Scientist: How does a nanobody grip a surface where oily side chains sit among charged ones and exposed backbone? The site spans helices, a loop and a strand of an ABM domain-containing protein from Alphaproteobacteria.

The target is: MTIPPSDQVQLVAYLVAKPGQEQALTDAITGIVPAVLTEPGCLAYSAHVSREHPGTIVMYEVWQDQAALDAHAKGASFTGLAAQFDTLLGEPLRIDLLRRIA

The starting nanobody is: EVQLVESGGGVVQPGGSLRLSCAASGFTILFYYLYWYRQAAGIERELIASIDTLDDTKYVKSVKGRFTISRDNSENTMYLQMNSLRAEDTGLYYCATAGLLGPSIPEPTHWGQGTLVTVSS

Modelled complex:
């Protein structure tokens, strides 16, 4: 990008699997990543397993602006994943909004 | 820190309208269930309206058709538009949130301090 936009939304999401659902959560998340990367305004979308808590998936996401994030939250990829949360998650989805400092 | 701050309460005549606001900080409301509760004197708080992460809304029978819950993600604020107010709507109004776990409506984990609505003739 040629101008650093102050509108970008950067976040980390924590998805904690129910015991016994760790692989299923991983599969569900990895299954949507390619589609999410094609969504308008998706600038980064990567999934990570926590090395300290192996049942926890950590997402790093960057969206062009709030409108892009809003559209993602209502889009087919995320809503399809969220429909499985009763089965897959042991805790509610947790989101940390970030502000870049370097 | 997670904070919810209600505003917009006041005194209104029966049949009147008020709009309540609930400004959130320390989290994005986009991924939370959002609620309005009310508490009349001497009664437990009651859930009156909810909005989920897809903007699907639910209301108790006593307010359905008169109250509208909504959110503005860009302002990180939710609202309760209250029309056709009645004396029995008098009370403290609280906003509340719960994290997204699935299609079930979870119990609130965070609460505001409340804003007073008085409907008097």
């Amino acid at each position: 990008m040629t101008i650093p936009p102050s509108d970008q939304v950067q976040l980390v999401a924590y998805l904690v699997a129910k015991p016994g659902q760790e692989q299923a959560l991983t599969d569900a998340i990895t299954g949507i990543v390619p589609a999410v990367l094609t969504e308008p305004g998706c600038l980064a979308y990567s999934a990570h397993v926590s090395r300290e808590h192996p049942g926890t998936i950590v997402m790093y996401e960057v969206w062009q602006d709030q409108a892009a994030l809003d559209a993602h939250a209502k889009g087919a990829s995320f809503t399809g994943l969220a429909a499985q949360f009763d089965t897959l998650l042991g805790e509610p989805l947790r989101i940390d909004l970030l502000r870049r400092i370097a | 820190e997670v904070q919810l701050v209600e505003s917009g309460g006041g005194v209104v005549q029966p049949g009147g309208s008020l709009r309540l606001s609930c400004a959130a900080s320390g989290f994005t409301i986009l991924f939370y269930y959002l609620y309005w509760y009310r508490q009349a004197a001497g009664i437990e708080r009651e859930l009156i309206a909810s909005i989920d992460t897809l903007d699907d809304t639910k209301y108790v029978k006593s307010v359905k058709g008169r109250f509208t819950i909504s959110r503005d993600n860009s302002e990180n604020t939710m609202y309760l538009q209250m029309n056709s107010l009645r004396a029995e709507d008098t009370g403290l109004y609280y906003c509340a949130t719960a994290g997204l776990l699935g299609p079930s409506i979870p119990e609130p984990t965070h609460w505001g301090q409340g804003t007073l609505v008085t409907v008097s003739s």

Colleague: Every structure and binding outcome here is computed rather than measured. Numbering runs sequentially along each chain, without an antibody scheme.

Scientist: What does L101R/P103T do in the binder's CDR3?

Colleague: It is predicted to strengthen binding and becomes the parent sequence. Arg101 loses leucine's backbone hydrogen bond to target Asp86 and some packing, but keeps target Pro92 and bonds to the Gly90 backbone. Where proline only rested against Asp86, Thr103 hydrogen-bonds through both backbone and side chain. Either substitution could be responsible.

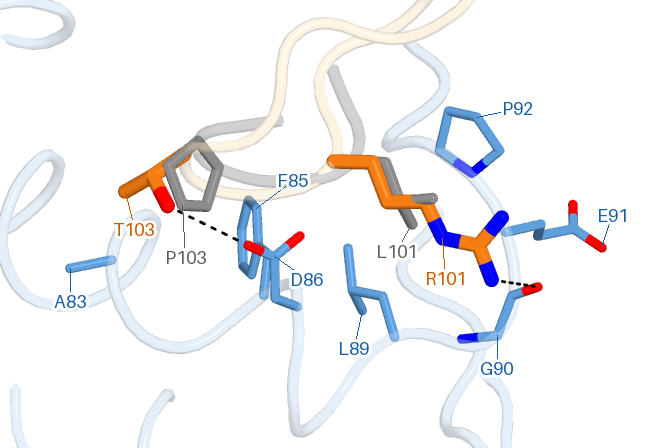
L101R/P103T near target Asp86, Gly90 and Pro92, with old side chains gray, new ones orange and target residues blue. Dashes in these pictures mark polar contacts in a single prediction; the discussion ignores those that don't recur across predictions.

Scientist: And G99Y/G102I, in the same loop?

Colleague: Predicted binding weakens sharply. The glycines only graze the target, around Pro92 and Asp86, and the variant has no reliable placement. The loop may need their small size or flexibility.

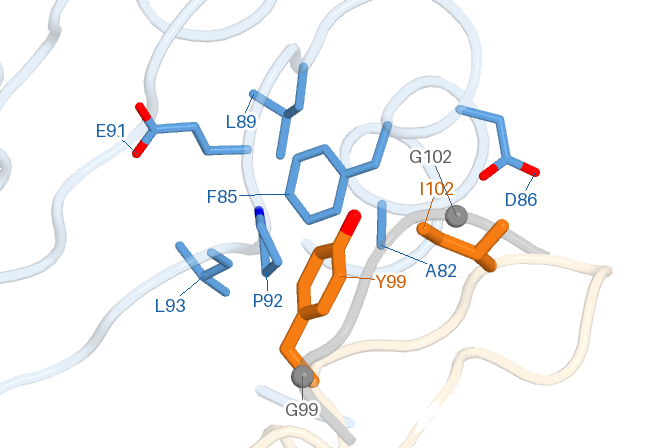
G99Y/G102I near target Phe85, Asp86 and Pro92.

Scientist: What about L100F/G102S?

Colleague: That pair is predicted to weaken binding. Phe100 keeps leucine's backbone hydrogen bond with target Leu93 but trades packing there for target Ala82. Ser102 adds a bond to the Ala82 backbone, so an extra hydrogen bond does not guarantee a better design.

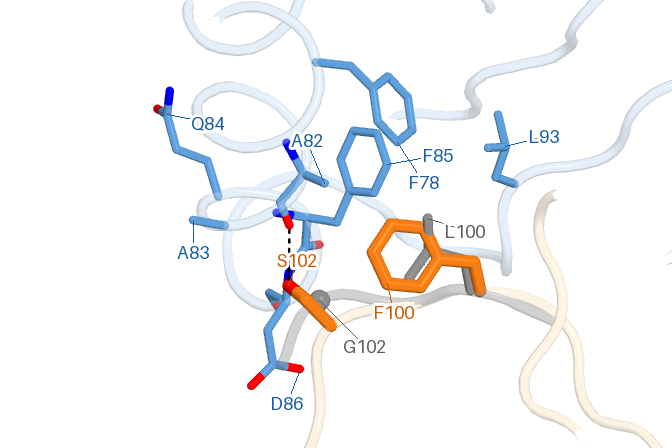
L100F/G102S near target Phe78, Ala82, Phe85 and Leu93.

Scientist: How does L30Y/R101Y fare?

Colleague: Binding is expected to be much weaker. In the parent sequence, CDR1's Leu30 lies against target Leu69, and Arg101 meets target Gly90 and Pro92. The variant cannot be placed confidently, leaving the cause unclear.

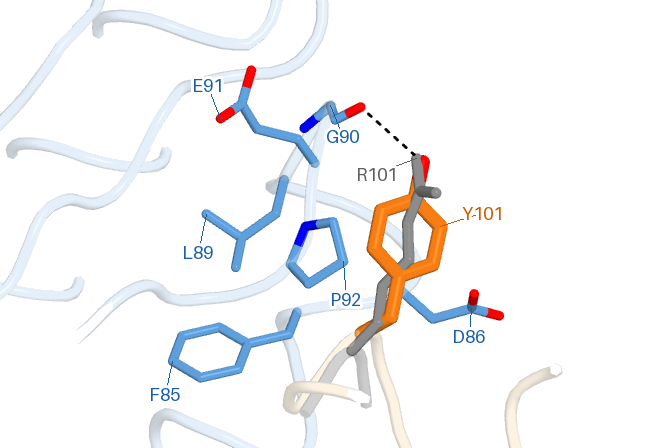
R101Y near target Gly90, Glu91 and Pro92.

Scientist: What of F31Y/L54V, in CDR1 and CDR2?

Colleague: This design is predicted to strengthen binding, and both substitutions carry forward. Tyr31 packs against target Ala73, Phe78, Leu93 and Ile95, as phenylalanine did, and Val54 retains leucine's contact with target Lys74. Binder Arg101 picks up target Glu91, but such similar contacts explain little.

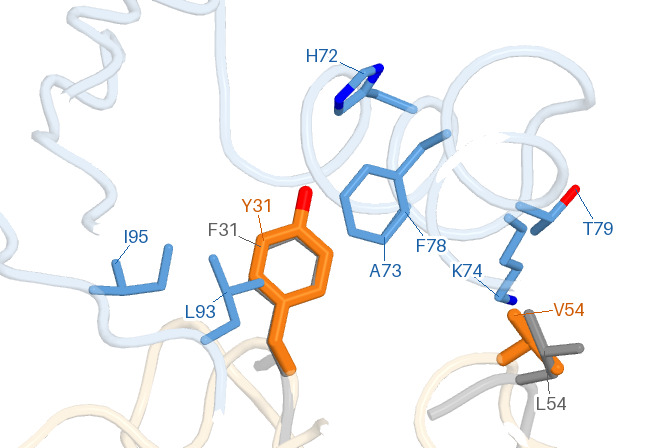
F31Y/L54V near target Ala73, Lys74, Phe78 and Ile95.

Scientist: And Y32R, in CDR1?

Colleague: It strengthens predicted binding and joins the parent sequence. Neither side chain touches the target steadily. Binder Leu30 gains packing against target Leu97, so the effect may be indirect, through the loop's shape.

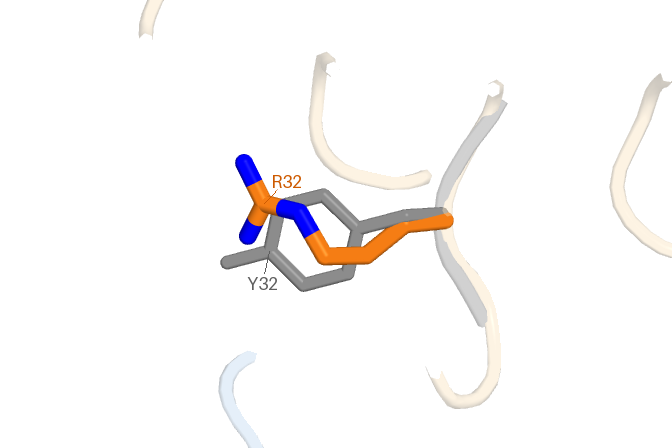
Y32R, with no target residue close enough to be drawn.

Scientist: What happens with R101I/E107P in CDR3?

Colleague: The pair is predicted to strengthen binding and is kept. Ile101 gives up arginine's hydrogen bonds to the target backbone at Leu89 and Gly90 but still packs against Glu91 and Pro92. It also removes a positive charge near target Lys18, which may relieve repulsion. Binder position 107 makes no steady contact either way, though proline could stiffen the loop.

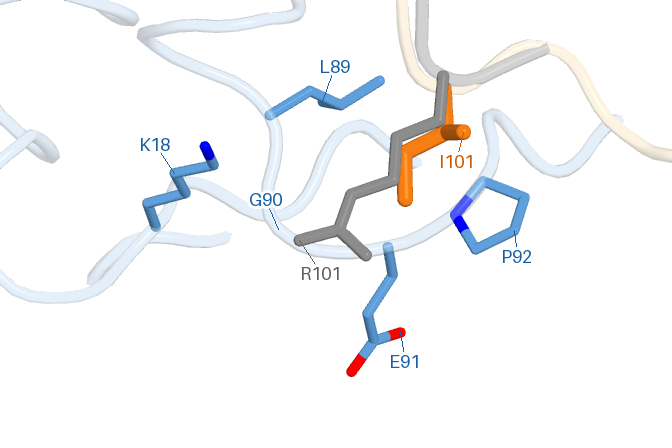
R101I near target Lys18, Glu91 and Pro92.

Scientist: What does D55L do in CDR2?

Colleague: On its own it is predicted to weaken binding greatly. Asp55 forms a salt bridge with target Lys74, which leucine cannot replace, and no dependable pose emerges. That charge pair probably helps anchor the binder.

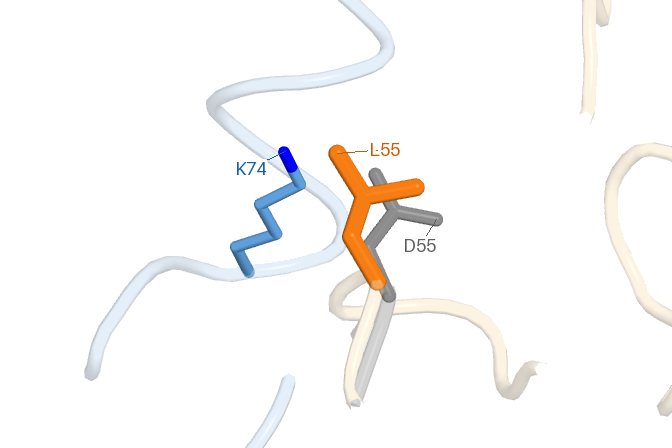
D55L laid onto the earlier design's pose, beside target Lys74.

Scientist: And V54W/I101Y?

Colleague: Modelled binding is far weaker. Both aromatics keep their predecessors' packing partners, while Trp54 adds a hydrogen bond to the backbone of target Ala73, and Tyr101 to that of target Gly90. These contacts do not explain the loss.

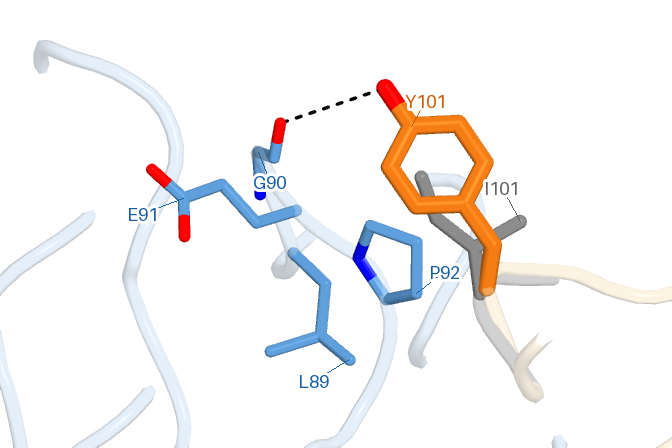
I101Y near target Gly90, Glu91 and Pro92.

Scientist: How about L100N/T103V?

Colleague: A large weakening is predicted. Asn100 keeps target Phe85 but loses leucine's packing against target Phe78 and Leu93, along with the backbone bond. Val103 lacks threonine's hydroxyl and merely brushes target Asp86. Oily and polar contacts go together, so their costs cannot be separated.

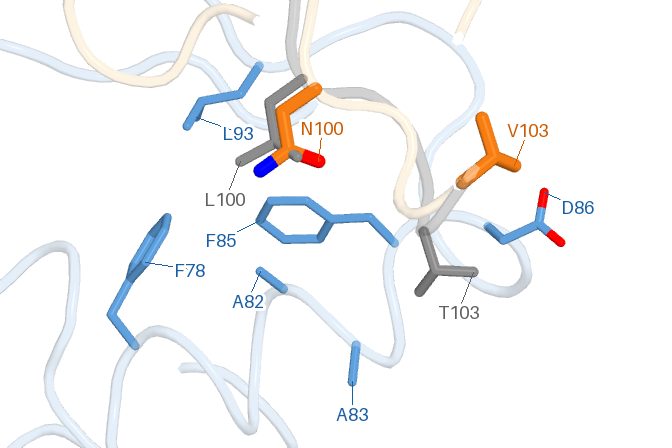
L100N/T103V near target Phe78, Phe85, Asp86 and Leu93.

Scientist: What comes of T28V/G102L?

Colleague: It is predicted to weaken binding severely. Val28 covers target Ile95 and Leu97 as threonine did, and Leu102 scarcely reaches the target. However, binder Leu100 loses packing against target Leu93, and binder Thr103 its backbone bond to target Asp86. Replacing the glycine may distort CDR3.

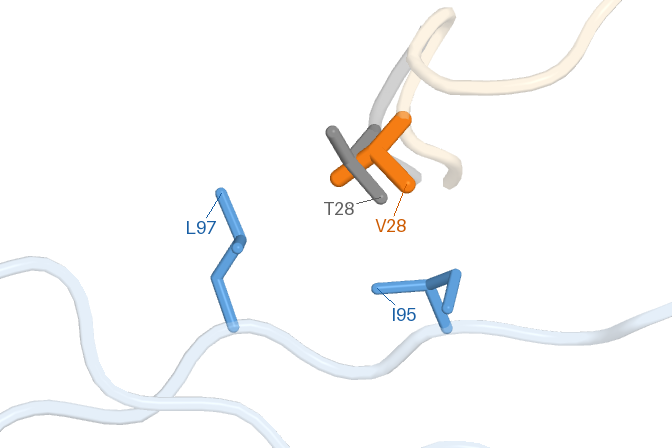
T28V beside target Ile95 and Leu97.

Scientist: And Y31A/D55Q?

Colleague: Expected binding weakens greatly, with no trustworthy pose. Alanine removes the ring that lay against target Phe78 and its neighbours, and glutamine removes the charge facing target Lys74. Either loss could matter.

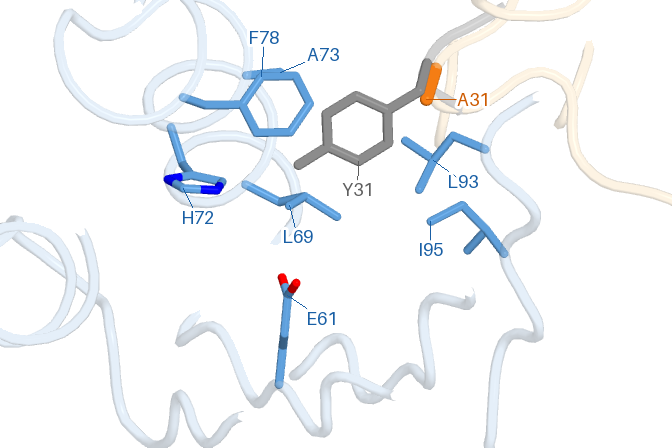
Y31A laid onto the earlier design's pose, near target Ala73, Phe78, Leu93 and Ile95.

Scientist: What about Y31F alone?

Colleague: Predicted binding is essentially unchanged, so Tyr31 stays. Phenylalanine keeps the same partners and adds target Leu69. The hydroxyl seems dispensable, hinting that Val54 drove the earlier joint gain, although the surrounding sequence now differs.

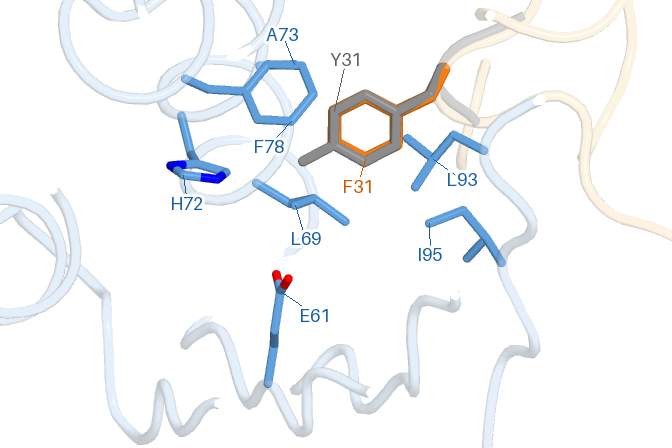
Y31F near target Leu69, Phe78, Leu93 and Ile95.

Scientist: How does D55E/I101W compare?

Colleague: It is predicted to weaken binding substantially. Glu55 preserves the salt bridge to target Lys74, and Trp101 spreads onto target Leu89 and Gly90, while binder Thr103 loses packing against target Asp86. Added length or bulk may shift the fit, but the contacts hardly account for so large a drop.

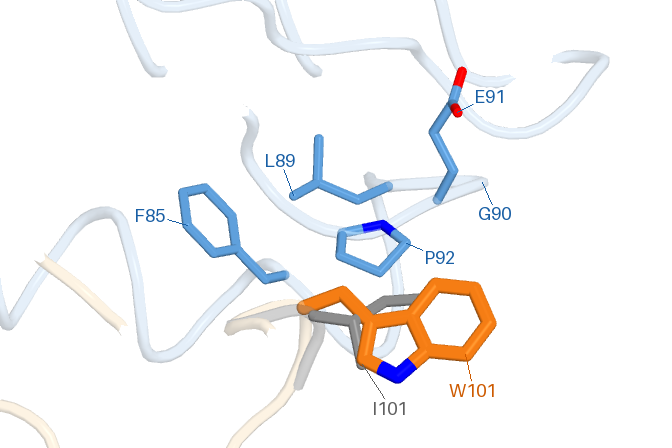
I101W near target Leu89, Gly90, Glu91 and Pro92.

Scientist: And V54P/I101K?

Colleague: Binding weakens in the prediction. Pro54 keeps target Lys74 and adds Thr79. Lys101 covers more of the target loop than isoleucine but puts positive charge back near target Lys18. Repulsion may contribute, as may proline's constraint on CDR2.

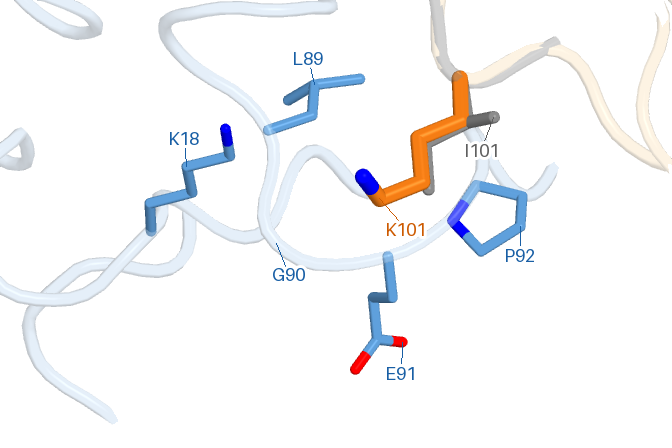
I101K near target Lys18, Glu91 and Pro92.

Scientist: What does L30M/V54M give?

Colleague: The methionines are predicted to weaken binding. Met30 holds target Leu69 but loses Leu97, and Met54 meets target Thr79 instead of Lys74. The shorter, branched side chains may fit these spots better.

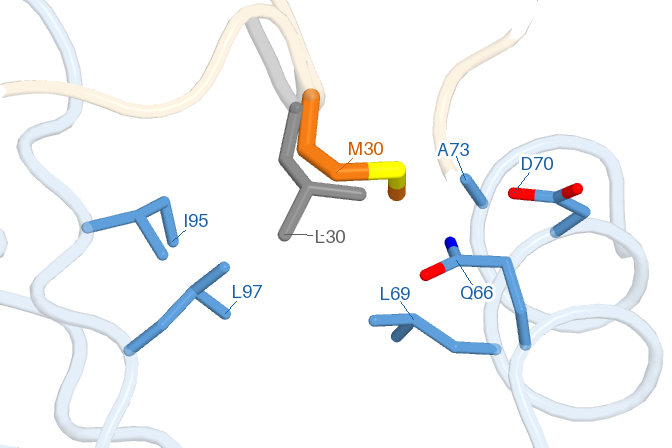
L30M near target Leu69 and Leu97.

Scientist: And G102Y/T103D?

Colleague: Much weaker binding is predicted, and the binder's placement is uncertain. Aspartate would bring negative charge to where Thr103 hydrogen-bonds with target Asp86, and tyrosine adds bulk where glycine only skimmed the surface. Both are plausible causes.

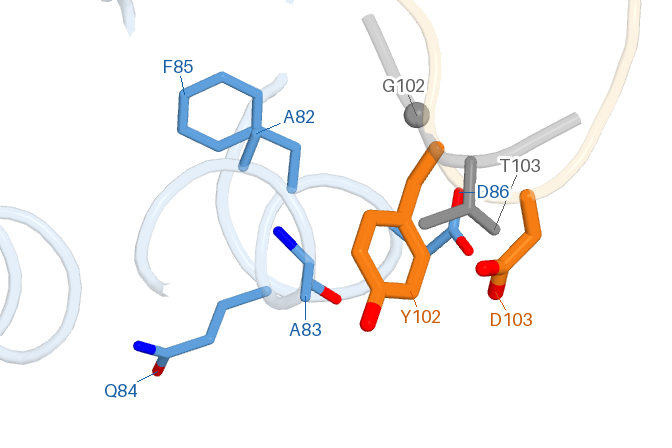
G102Y/T103D laid onto the earlier design's pose, near target Ala83, Phe85 and Asp86.

Scientist: Which design comes out best overall?

Colleague: The one carrying F31Y/Y32R/L54V/L101I/P103T/E107P. It is predicted to bind far more strongly than the starting nanobody, with a confidently modelled interface.

Its sequence is: EVQLVESGGGVVQPGGSLRLSCAASGFTILYRYLYWYRQAAGIERELIASIDTVDDTKYVKSVKGRFTISRDNSENTMYLQMNSLRAEDTGLYYCATAGLIGTSIPPPTHWGQGTLVTVSS

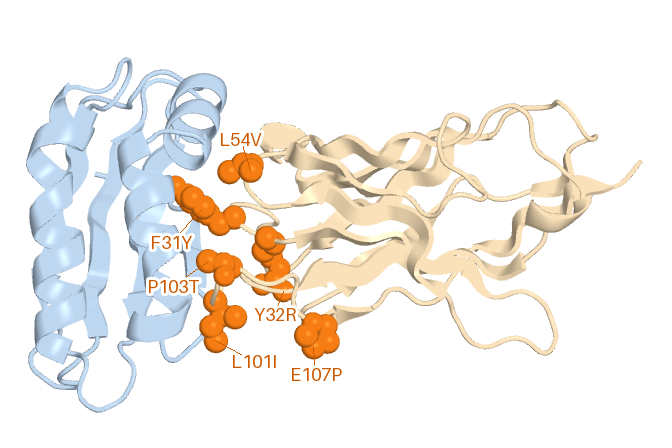
The final complex, with the target pale blue, the binder pale orange and side chains that differ from the start as orange spheres.

Scientist: So what does this target want from a binder?

Colleague: The predictions favor a hydrophobic centre with polar anchors around it. An aromatic ring at binder position 31 and leucine at 100 share target Phe78 and Leu93, with Leu100 also bonding to the Leu93 backbone. Binder Thr28 and Leu30 extend the patch over target Leu69, Ile95 and Leu97.

Around that centre, they favor aspartate at 55 and compact valine at 54 against target Lys74, threonine at 103 bonding to target Asp86, and isoleucine at 101 against target Glu91 and Pro92. Framework Asn73 adds a hydrogen bond to target Asp70, and binder Arg32 seems to help indirectly.

They disfavor replacing Asp55 with leucine. Judging only from paired substitutions, they also disfavor replacing the binder's Gly99, Leu100 or Gly102, enlarging position 54, or putting a bulky aromatic or positive charge in place of Ile101.